Q: The target is an antibiotic biosynthesis monooxygenase from an Acidobacteriota bacterium, and the binder is a nanobody.

Target sequence: MFIVLYRWRVNSNLEQQFIENWLARTTYFLEKYDSLGSRLHRGSDGIWYSYAQWKSAEQREEAFESELNKISEARQKMQEAIEESLPEIQLETVSDFLILP

Starting nanobody: QVQLVESGGGSVQAGGSLRLSCAASGSLSSIHGLGWFRQAPGKEREGVAALNTYFGSTYYANSVKGRFTVSLDNAKNTVYLQMNSLKPEDTALYYCAAGRSWSKSGSGLSRADYWGQGTQVTVSA

Predicted complex (target, then binder):
Amino acid sequence: MFIVLYRWRVNSNLEQQFIENWLARTTYFLEKYDSLGSRLHRGSDGIWYSYAQWKSAEQREEAFESELNKISEARQKMQEAIEESLPEIQLETVSDFLILP
Amino acid sequence: QVQLVESGGGSVQAGGSLRLSCAASGSLSSIHGLGWFRQAPGKEREGVAALNTYFGSTYYANSVKGRFTVSLDNAKNTVYLQMNSLKPEDTALYYCAAGRSWSKSGSGLSRADYWGQGTQVTVSA
């Protein structure tokens, strides 16, 4: 599996707006491109982290190329809340022992 | 792993127009911004215009708003800078740049990770 870890500094006054529109955008990619979902985290270092899962890097690249320059309310409102987008970290799953609560 | 090749620079009289092109190749999926910087002789390099490739928004320096337009052709992986109503103070070496980060408070690109070689724009009075 191919993983992208997004890292953002979010405006503290717009955190709810960020969460709601992150969810809308994540749902859109799941439904349209069959992404494997995502999880949003608030880090103790003040950075927000989104763990996004894809079947492959190629699948993700094709989806993002198809969406480049497309405008949506969710993208605009999510971006409004973001003060800085740090470089993403790309990960390949080597072993998986997650236990759902 | 990203290569950027500029073209379209040249000389023009004040009030004229030029269109700069930047062909991008390599690993573009991790790029969050594509844009243009410029450096006039004896001055610091400054951001001119940039496009957020992740969210689709644009940044323009105040000195070029309403005169310059940045755009992207996905099919050709080419970013353009349409420069209208050119002034002598727009004379500079123009660089295409790509970044893995984006910041509202900067020139859009908080730090450019990849640079082209530059193309000269000269605007005569």
């Amino acid at each position: 599996m191919f993983i992208v870890l997004y890292r953002w500094r979010v405006n503290s006054n717009l955190e709810q707006q960020f969460i709601e529109n992150w969810l809308a955008r994540t749902t859109y990619f799941l439904e349209k491109y069959d992404s494997l979902g995502s999880r949003l985290h608030r880090g103790s270092d003040g950075i927000w982290y989104s763990y996004a899962q894809w079947k492959s890097a190629e699948q993700r690249e094709e989806a993002f190329e198809s969406e480049l320059n497309k405008i949506s309310e969710a993208r605009q409102k999510m971006q409004e809340a973001i003060e800085e987008s740090l470089p993403e970290i790309q990960l390949e799953t080597v072993s998986d022992f997650l236990i759902l609560p | 792993q990203v290569q950027l090749v500029e073209s379209g620079g040249g000389s023009v009289q004040a009030g004229g127009s030029l269109r700069l092109s930047c062909a991008a190749s390599g690993s573009l999926s991790s790029i969050h911004g594509l844009g243009w910087f410029r450096q006039a002789p004896g001055k610091e390099r400054e951001g001119v215009a940039a496009l957020n490739t992740y969210f689709g928004s644009t940044y323009y320096a105040n000195s070029v708003k309403g005169r310059f337009t940045v755009s992207l052709d996905n099919a050709k992986n080419t970013v353009y800078l349409q420069m209208n109503s050119l002034k002598p103070e727009d004379t500079a070496l123009y660089y295409c740049a790509a970044g893995r980060s984006w910041s509202k408070s900067g020139s859009g690109l908080s730090r450019a990770d990849y640079w082209g070689q530059g193309t000269q724009v000269t605007v005569s009075a």

How does it sit?

A: Every structure and binding effect here, however plausible, is computed rather than measured. Numbering runs sequentially along each chain, not by an antibody scheme.

In CDR1, His32 hydrogen-bonds to target Ser85 and Glu88. In CDR2, Tyr54 rests against target Tyr6 and Phe64, and Phe55 against target Arg75, Met78, Gln79 and Ile82. CDR3 pairs backbone to backbone with a target strand at Glu83 and Ser85.

Q: Binder Ser30 lies against target Glu88. Should I expect S30N to boost binding?

A: Yes, a boost is predicted, and this becomes the template, the design that further swaps build on. Asn30 keeps that contact, while binder His32 settles against target Glu88 but loses its bond to Ser85. Binder Phe55 gains a backbone bond to target Arg75, so the benefit may be indirect.

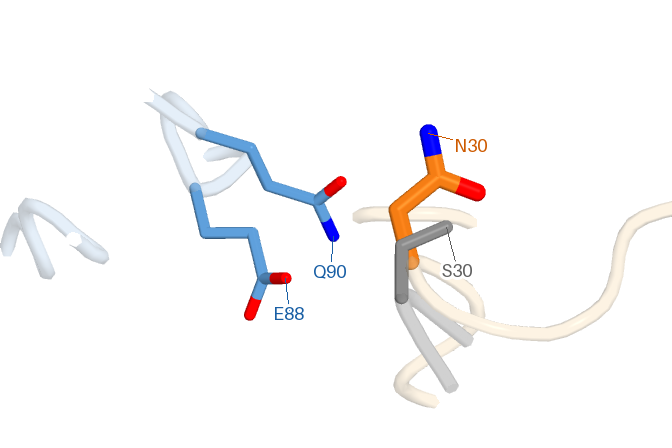
S30N beside target Glu88 and Gln90, with the old side chain gray, the new one orange and target residues blue. Each close-up shows one of several predicted models, with close polar atoms joined by dashes; the discussion ignores those that don't recur across predictions.

Q: Binder Phe55 also touches target Met78, Gln79 and Ile82. Will the F55Y variant bind worse?

A: Yes, far worse in the prediction, with no reliable pose. The added hydroxyl may be hard to accommodate on this partly greasy patch.

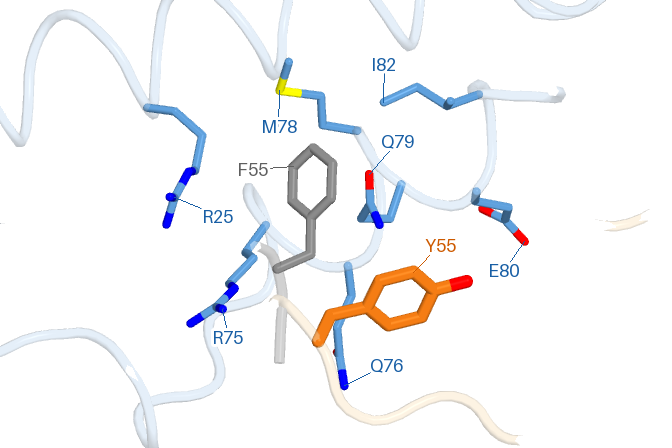
F55Y among target Arg75, Met78, Gln79 and Ile82.

Q: In CDR3, Arg100 touches target Pro87, and Ser101 touches target Leu86 and Pro87. Predict the effect of R100Y with S101T on complex formation.

A: It is predicted to be strongly disfavoured. No dependable pose emerges; extra bulk may crowd the strand, but neither swap can be singled out.

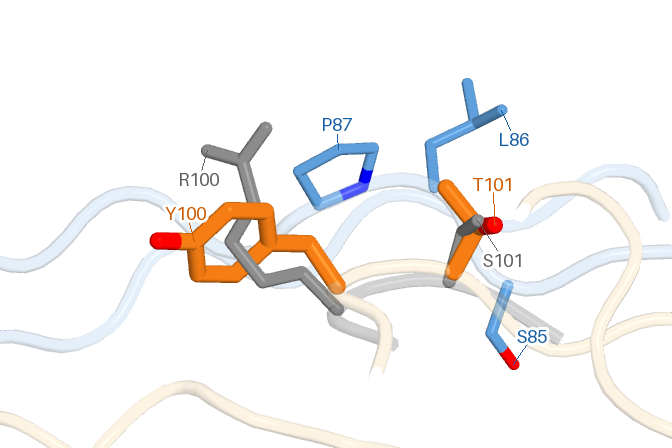
R100Y and S101T beside target Ser85, Leu86 and Pro87.

Q: Asn52 in CDR2 only grazes target Leu68 and Gln79. Should N52S improve binding?

A: Yes, a gain is expected, and N52S joins the template. Ser52 makes no lasting contact, but binder Tyr54 leaves target Tyr6 and hydrogen-bonds to Trp8. Binder His32 regains its bond to target Ser85, though packing against target Glu88 is lost. A smaller residue may let the loop reseat.

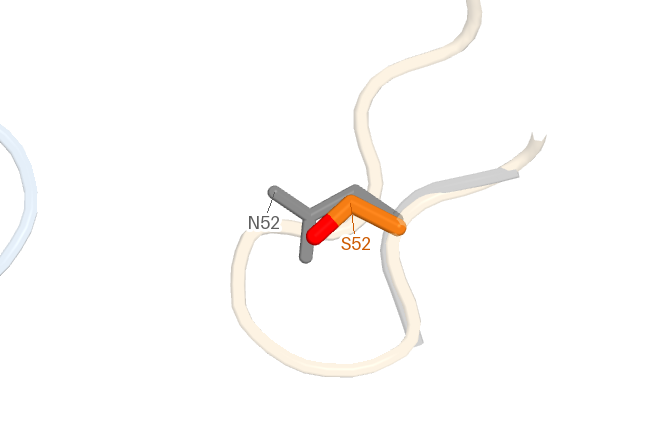
N52S, with the old binder laid onto the new pose and no target residue close enough to draw.

Q: Binder Phe55 now rests on target Gln79, Ile82 and Ser85. Does F55Y bind worse on this template?

A: Yes, it is modelled as worse. Tyr55 hydrogen-bonds to target Trp8 while binder Tyr54 loses that bond, suggesting the hydroxyls compete.

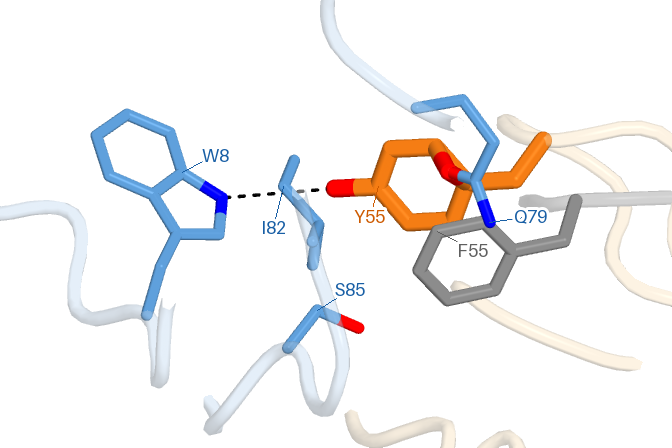
F55Y near target Trp8, Gln79, Ile82 and Ser85.

Q: Ser27 in CDR1 has no stable target contact. What does S27P do to complex formation?

A: It is predicted to leave it about unchanged, so the template stays. Pro27 also stays off the target, and a new bond from binder Ser29 to target Glu61 brings no evident gain.

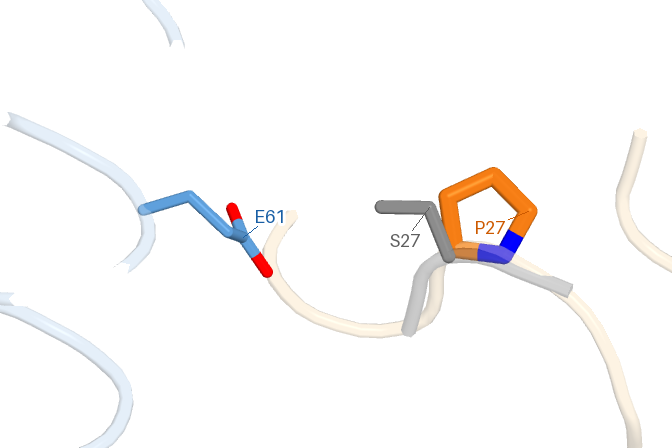
S27P near target Glu61.

Q: Binder Tyr54 bonds to target Trp8, leans on Ser85 and makes a backbone bond to Gln79. Should I expect a boost from Y54N?

A: No, expect a steep decline, with no trustworthy pose. Asparagine probably lacks the reach and packing surface of the ring.

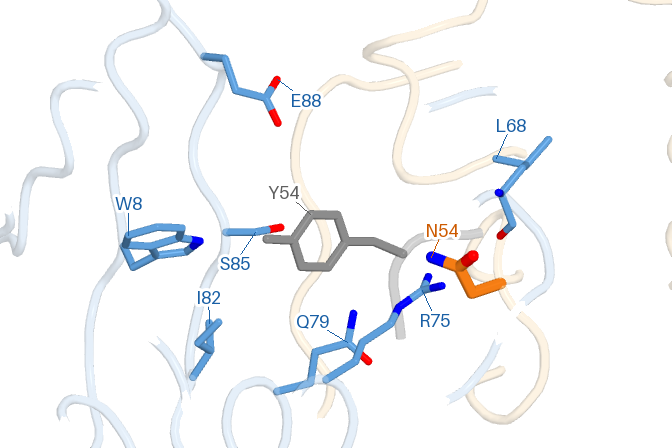
Y54N laid onto the earlier design's pose, near target Trp8, Gln79 and Ser85.

Q: Ser105 in CDR3 just brushes target Glu83. Is S105Y going to bind worse?

A: Yes, worse by prediction. Tyr105 both packs against and hydrogen-bonds to that glutamate, so the contacts don't explain the decline.

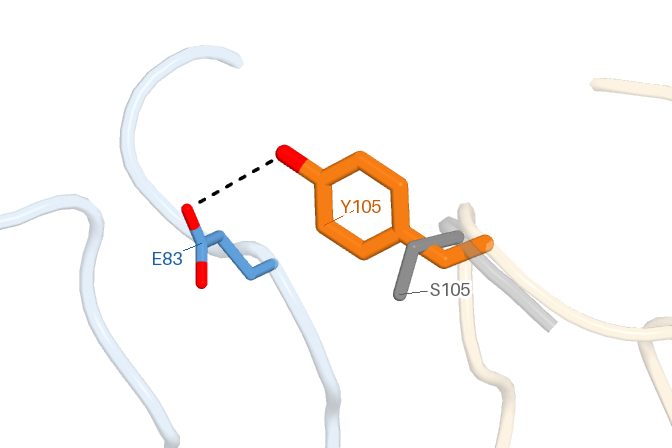
S105Y beside target Glu83.

Q: Binder His32 hydrogen-bonds to target Ser85 and Glu88. Predict how H32F affects complex formation.

A: It is predicted to be heavily disfavoured, and the pose becomes uncertain. Phenylalanine lacks the ring nitrogens that this polar spot probably needs.

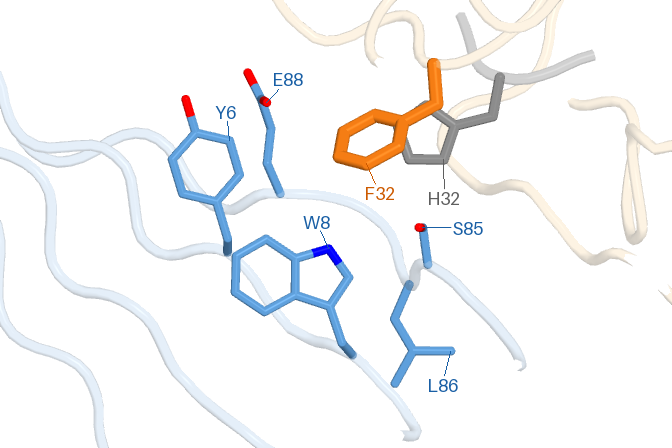
H32F near target Trp8, Ser85 and Glu88.

Q: Ser110 in CDR3 hardly reaches target Glu84. Should S110L boost binding?

A: No, expect a decline. Leu110 finds no steady partner, and the contacts leave the cause unclear.

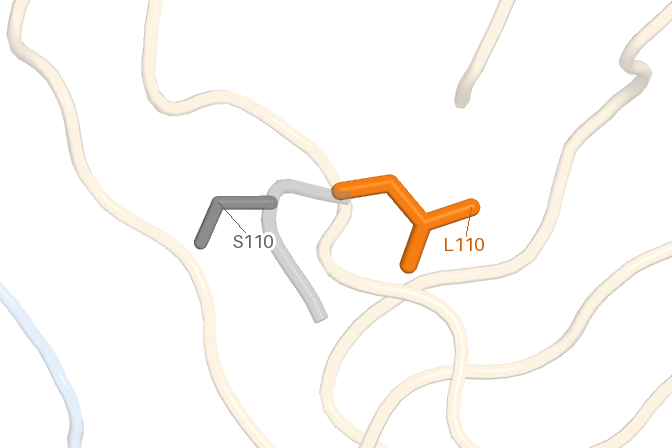
S110L, with the old binder laid onto the new pose and no target residue within drawing range.

Q: Binder Asn30 now skims target Glu88 and Gln90, while Leu51 in CDR2 has no regular contact. Will N30Y with L51F bind worse?

A: No, it is predicted to bind better, and both swaps enter the template. Tyr30 lies against target Arg60, Glu88 and Gln90, while Phe51 stays off the target. Binder Ser29 gains bonds to target Arg60 and Glu61, and framework Asn74 meets target Asn69. The tyrosine's broad face plausibly helps, though this step doesn't separate the swaps.

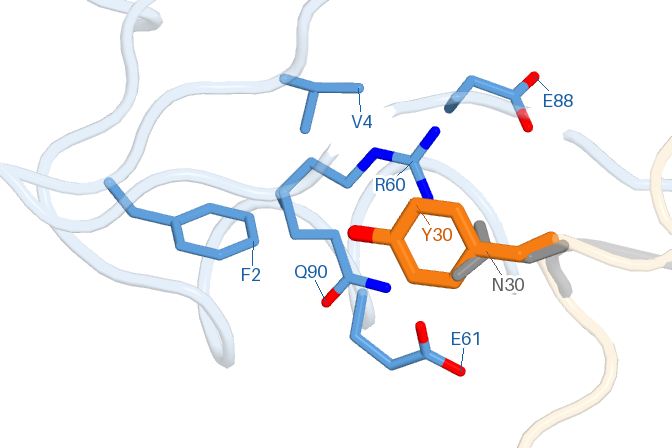
N30Y among target Arg60, Glu61, Glu88 and Gln90.

Q: Binder Tyr54 engages target Trp8, Gln79 and Ser85; binder Ser110 has no steady partner. How does Y54S with S110L affect complex formation?

A: It is predicted to be greatly disfavoured. Ser54 keeps only the backbone bond to target Gln79, Leu110 adds no contact, and binder His32 and Trp102 each lose a bond to target Ser85. Losing the ring may loosen its neighbours, but S110L may contribute too.

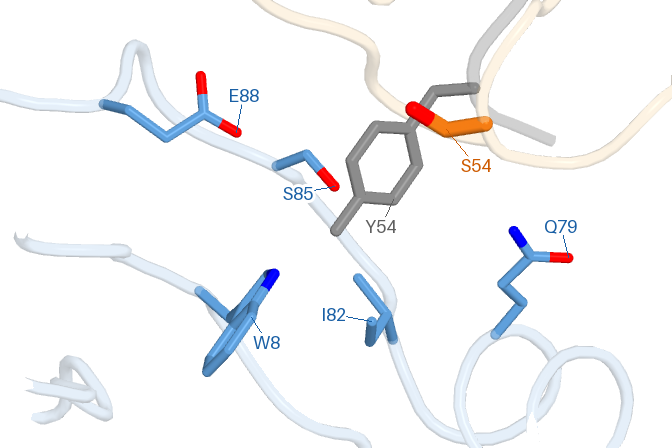
Y54S near target Trp8, Gln79 and Ser85.

Q: Binder Ser27 grazes target Glu61, and binder Tyr30 covers target Arg60, Glu88 and Gln90. Should I expect a boost from S27H with Y30R?

A: No, a decline is predicted. His27 bonds to target Glu61, but Arg30 retains only target Gln90. Lost packing, or positive charge near target Arg60, may outweigh the new bond.

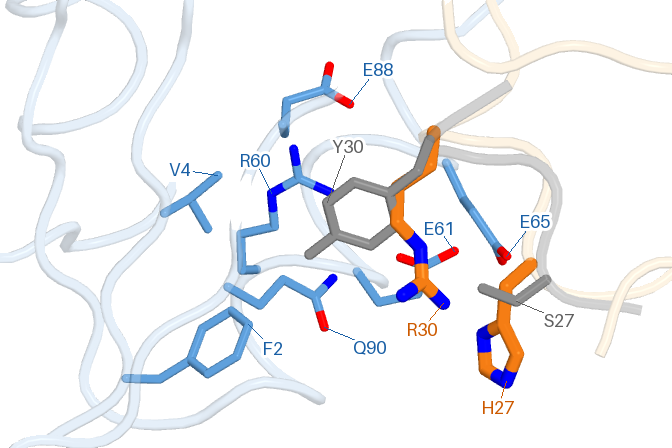
S27H and Y30R near target Arg60, Glu61, Glu88 and Gln90.

Q: Y54V replaces the binder tyrosine touching target Trp8, Gln79 and Ser85. Will it bind worse?

A: Yes, weaker binding is expected. Only the backbone bond to target Gln79 survives at this position, presumably because valine is short and has no hydroxyl.

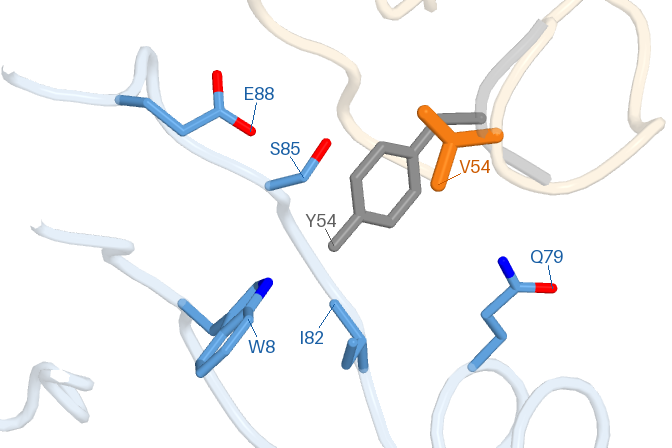
Y54V near target Trp8, Gln79 and Ser85.

Q: Binder His32 still bonds to target Ser85 and Glu88. Predict the outcome of H32Y.

A: Complex formation is predicted to be sharply disfavoured. Tyr32 touches target Ser85 but makes neither bond, and binder Tyr54 loses target Trp8 and Ser85. Even with a hydroxyl, a larger ring seems unable to replace histidine.

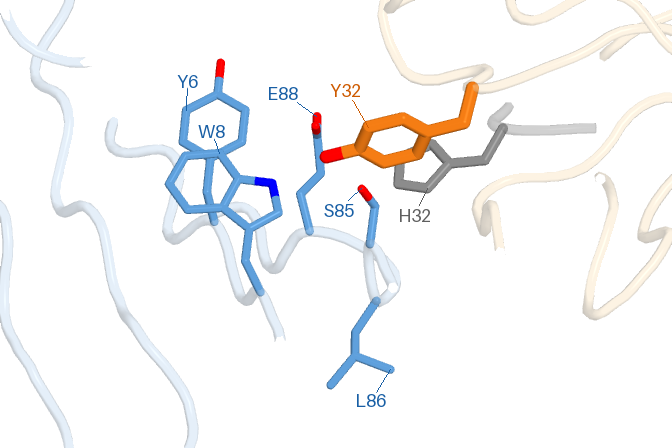
H32Y near target Trp8, Ser85 and Glu88.

Q: Binder Ser27 brushes target Glu61, and Ser103 in CDR3 rests on target Glu84. Should S27Y with S103G boost binding?

A: No, expect a drop. Tyr27 and Gly103 make only glancing contacts, and binder Lys104 stops packing against target Glu83. Glycine may slacken the loop, although neither swap is isolated.

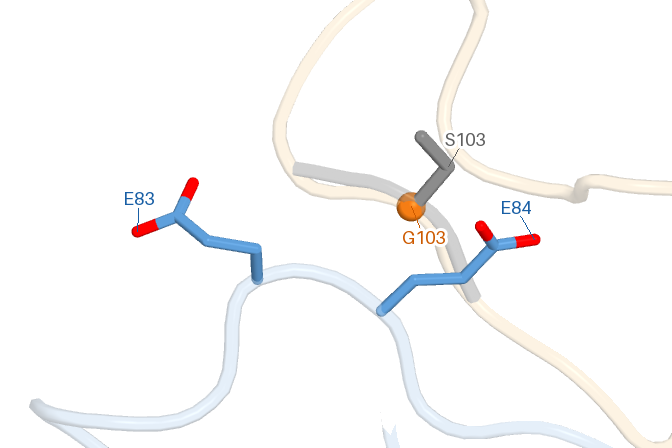
S103G beside target Glu83 and Glu84.

Q: Binder Tyr54 still meets target Trp8, Gln79 and Ser85. Does Y54S alone bind worse?

A: Yes, it is computed to be far worse. Ser54 again keeps only its backbone bond, and binder His32 and Trp102 lose bonds to target Ser85. This swap suffices for a large loss without S110L, suggesting the tyrosine braces the surrounding interface.

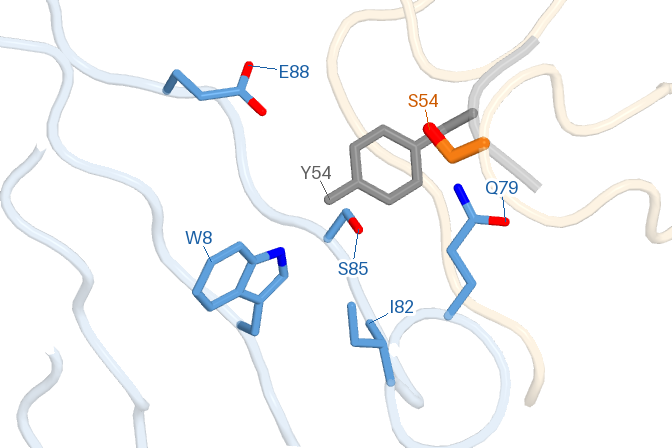
Y54S beside target Trp8, Gln79, Ile82 and Ser85.

Q: Binder Tyr30 lies on target Arg60, Glu88 and Gln90; binder Arg100 touches target Pro87 and bonds to the Glu88 backbone. Predict the outcome of Y30Q with R100P.

A: Complex formation is predicted to be strongly disfavoured, with no credible pose. Glutamine gives up the aromatic face and proline may distort CDR3; either could be responsible.

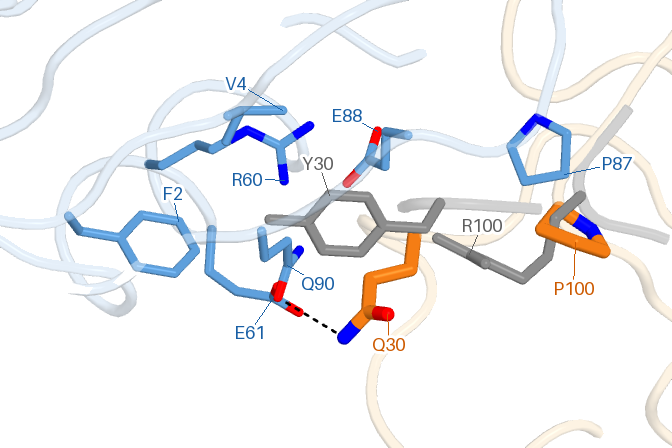
Y30Q and R100P near target Arg60, Pro87, Glu88 and Gln90.

Q: Which design comes out best overall?

A: The one carrying S30Y, L51F and N52S relative to the start, which it far surpasses in predicted binding, with a confidently modelled interface.

Its sequence: QVQLVESGGGSVQAGGSLRLSCAASGSLSYIHGLGWFRQAPGKEREGVAAFSTYFGSTYYANSVKGRFTVSLDNAKNTVYLQMNSLKPEDTALYYCAAGRSWSKSGSGLSRADYWGQGTQVTVSA

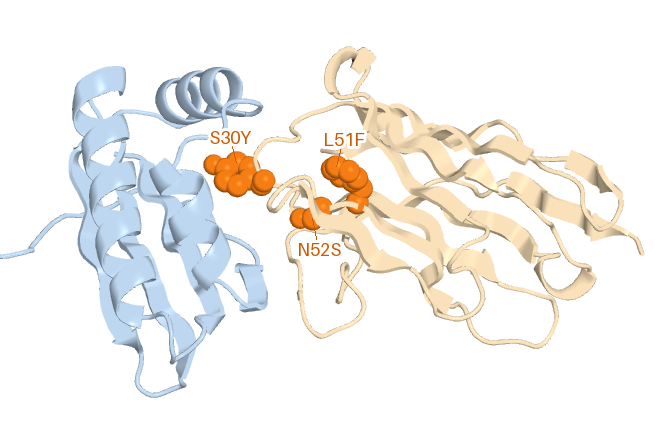
The whole final complex, target pale blue and binder pale orange, with side chains that differ from the start as orange spheres.

Q: What does this target want from a binder?

A: The predictions favour histidine at binder position 32, bonding to target Ser85 and Glu88; tyrosine at 54, reaching target Trp8; and phenylalanine at 55, against target Gln79, Ile82 and Ser85. They also favour a small serine at 52 and, introduced together with Phe51, a tyrosine at 30 spanning target Arg60, Glu88 and Gln90. Binder Arg100 through Lys104 are best left following the target strand, with their backbone pairing intact.

They argue against shrinking binder Tyr54, putting larger rings at 32, adding a hydroxyl at 55, or placing tyrosine at 105 or leucine at 110. An added contact does not by itself mean better predicted binding.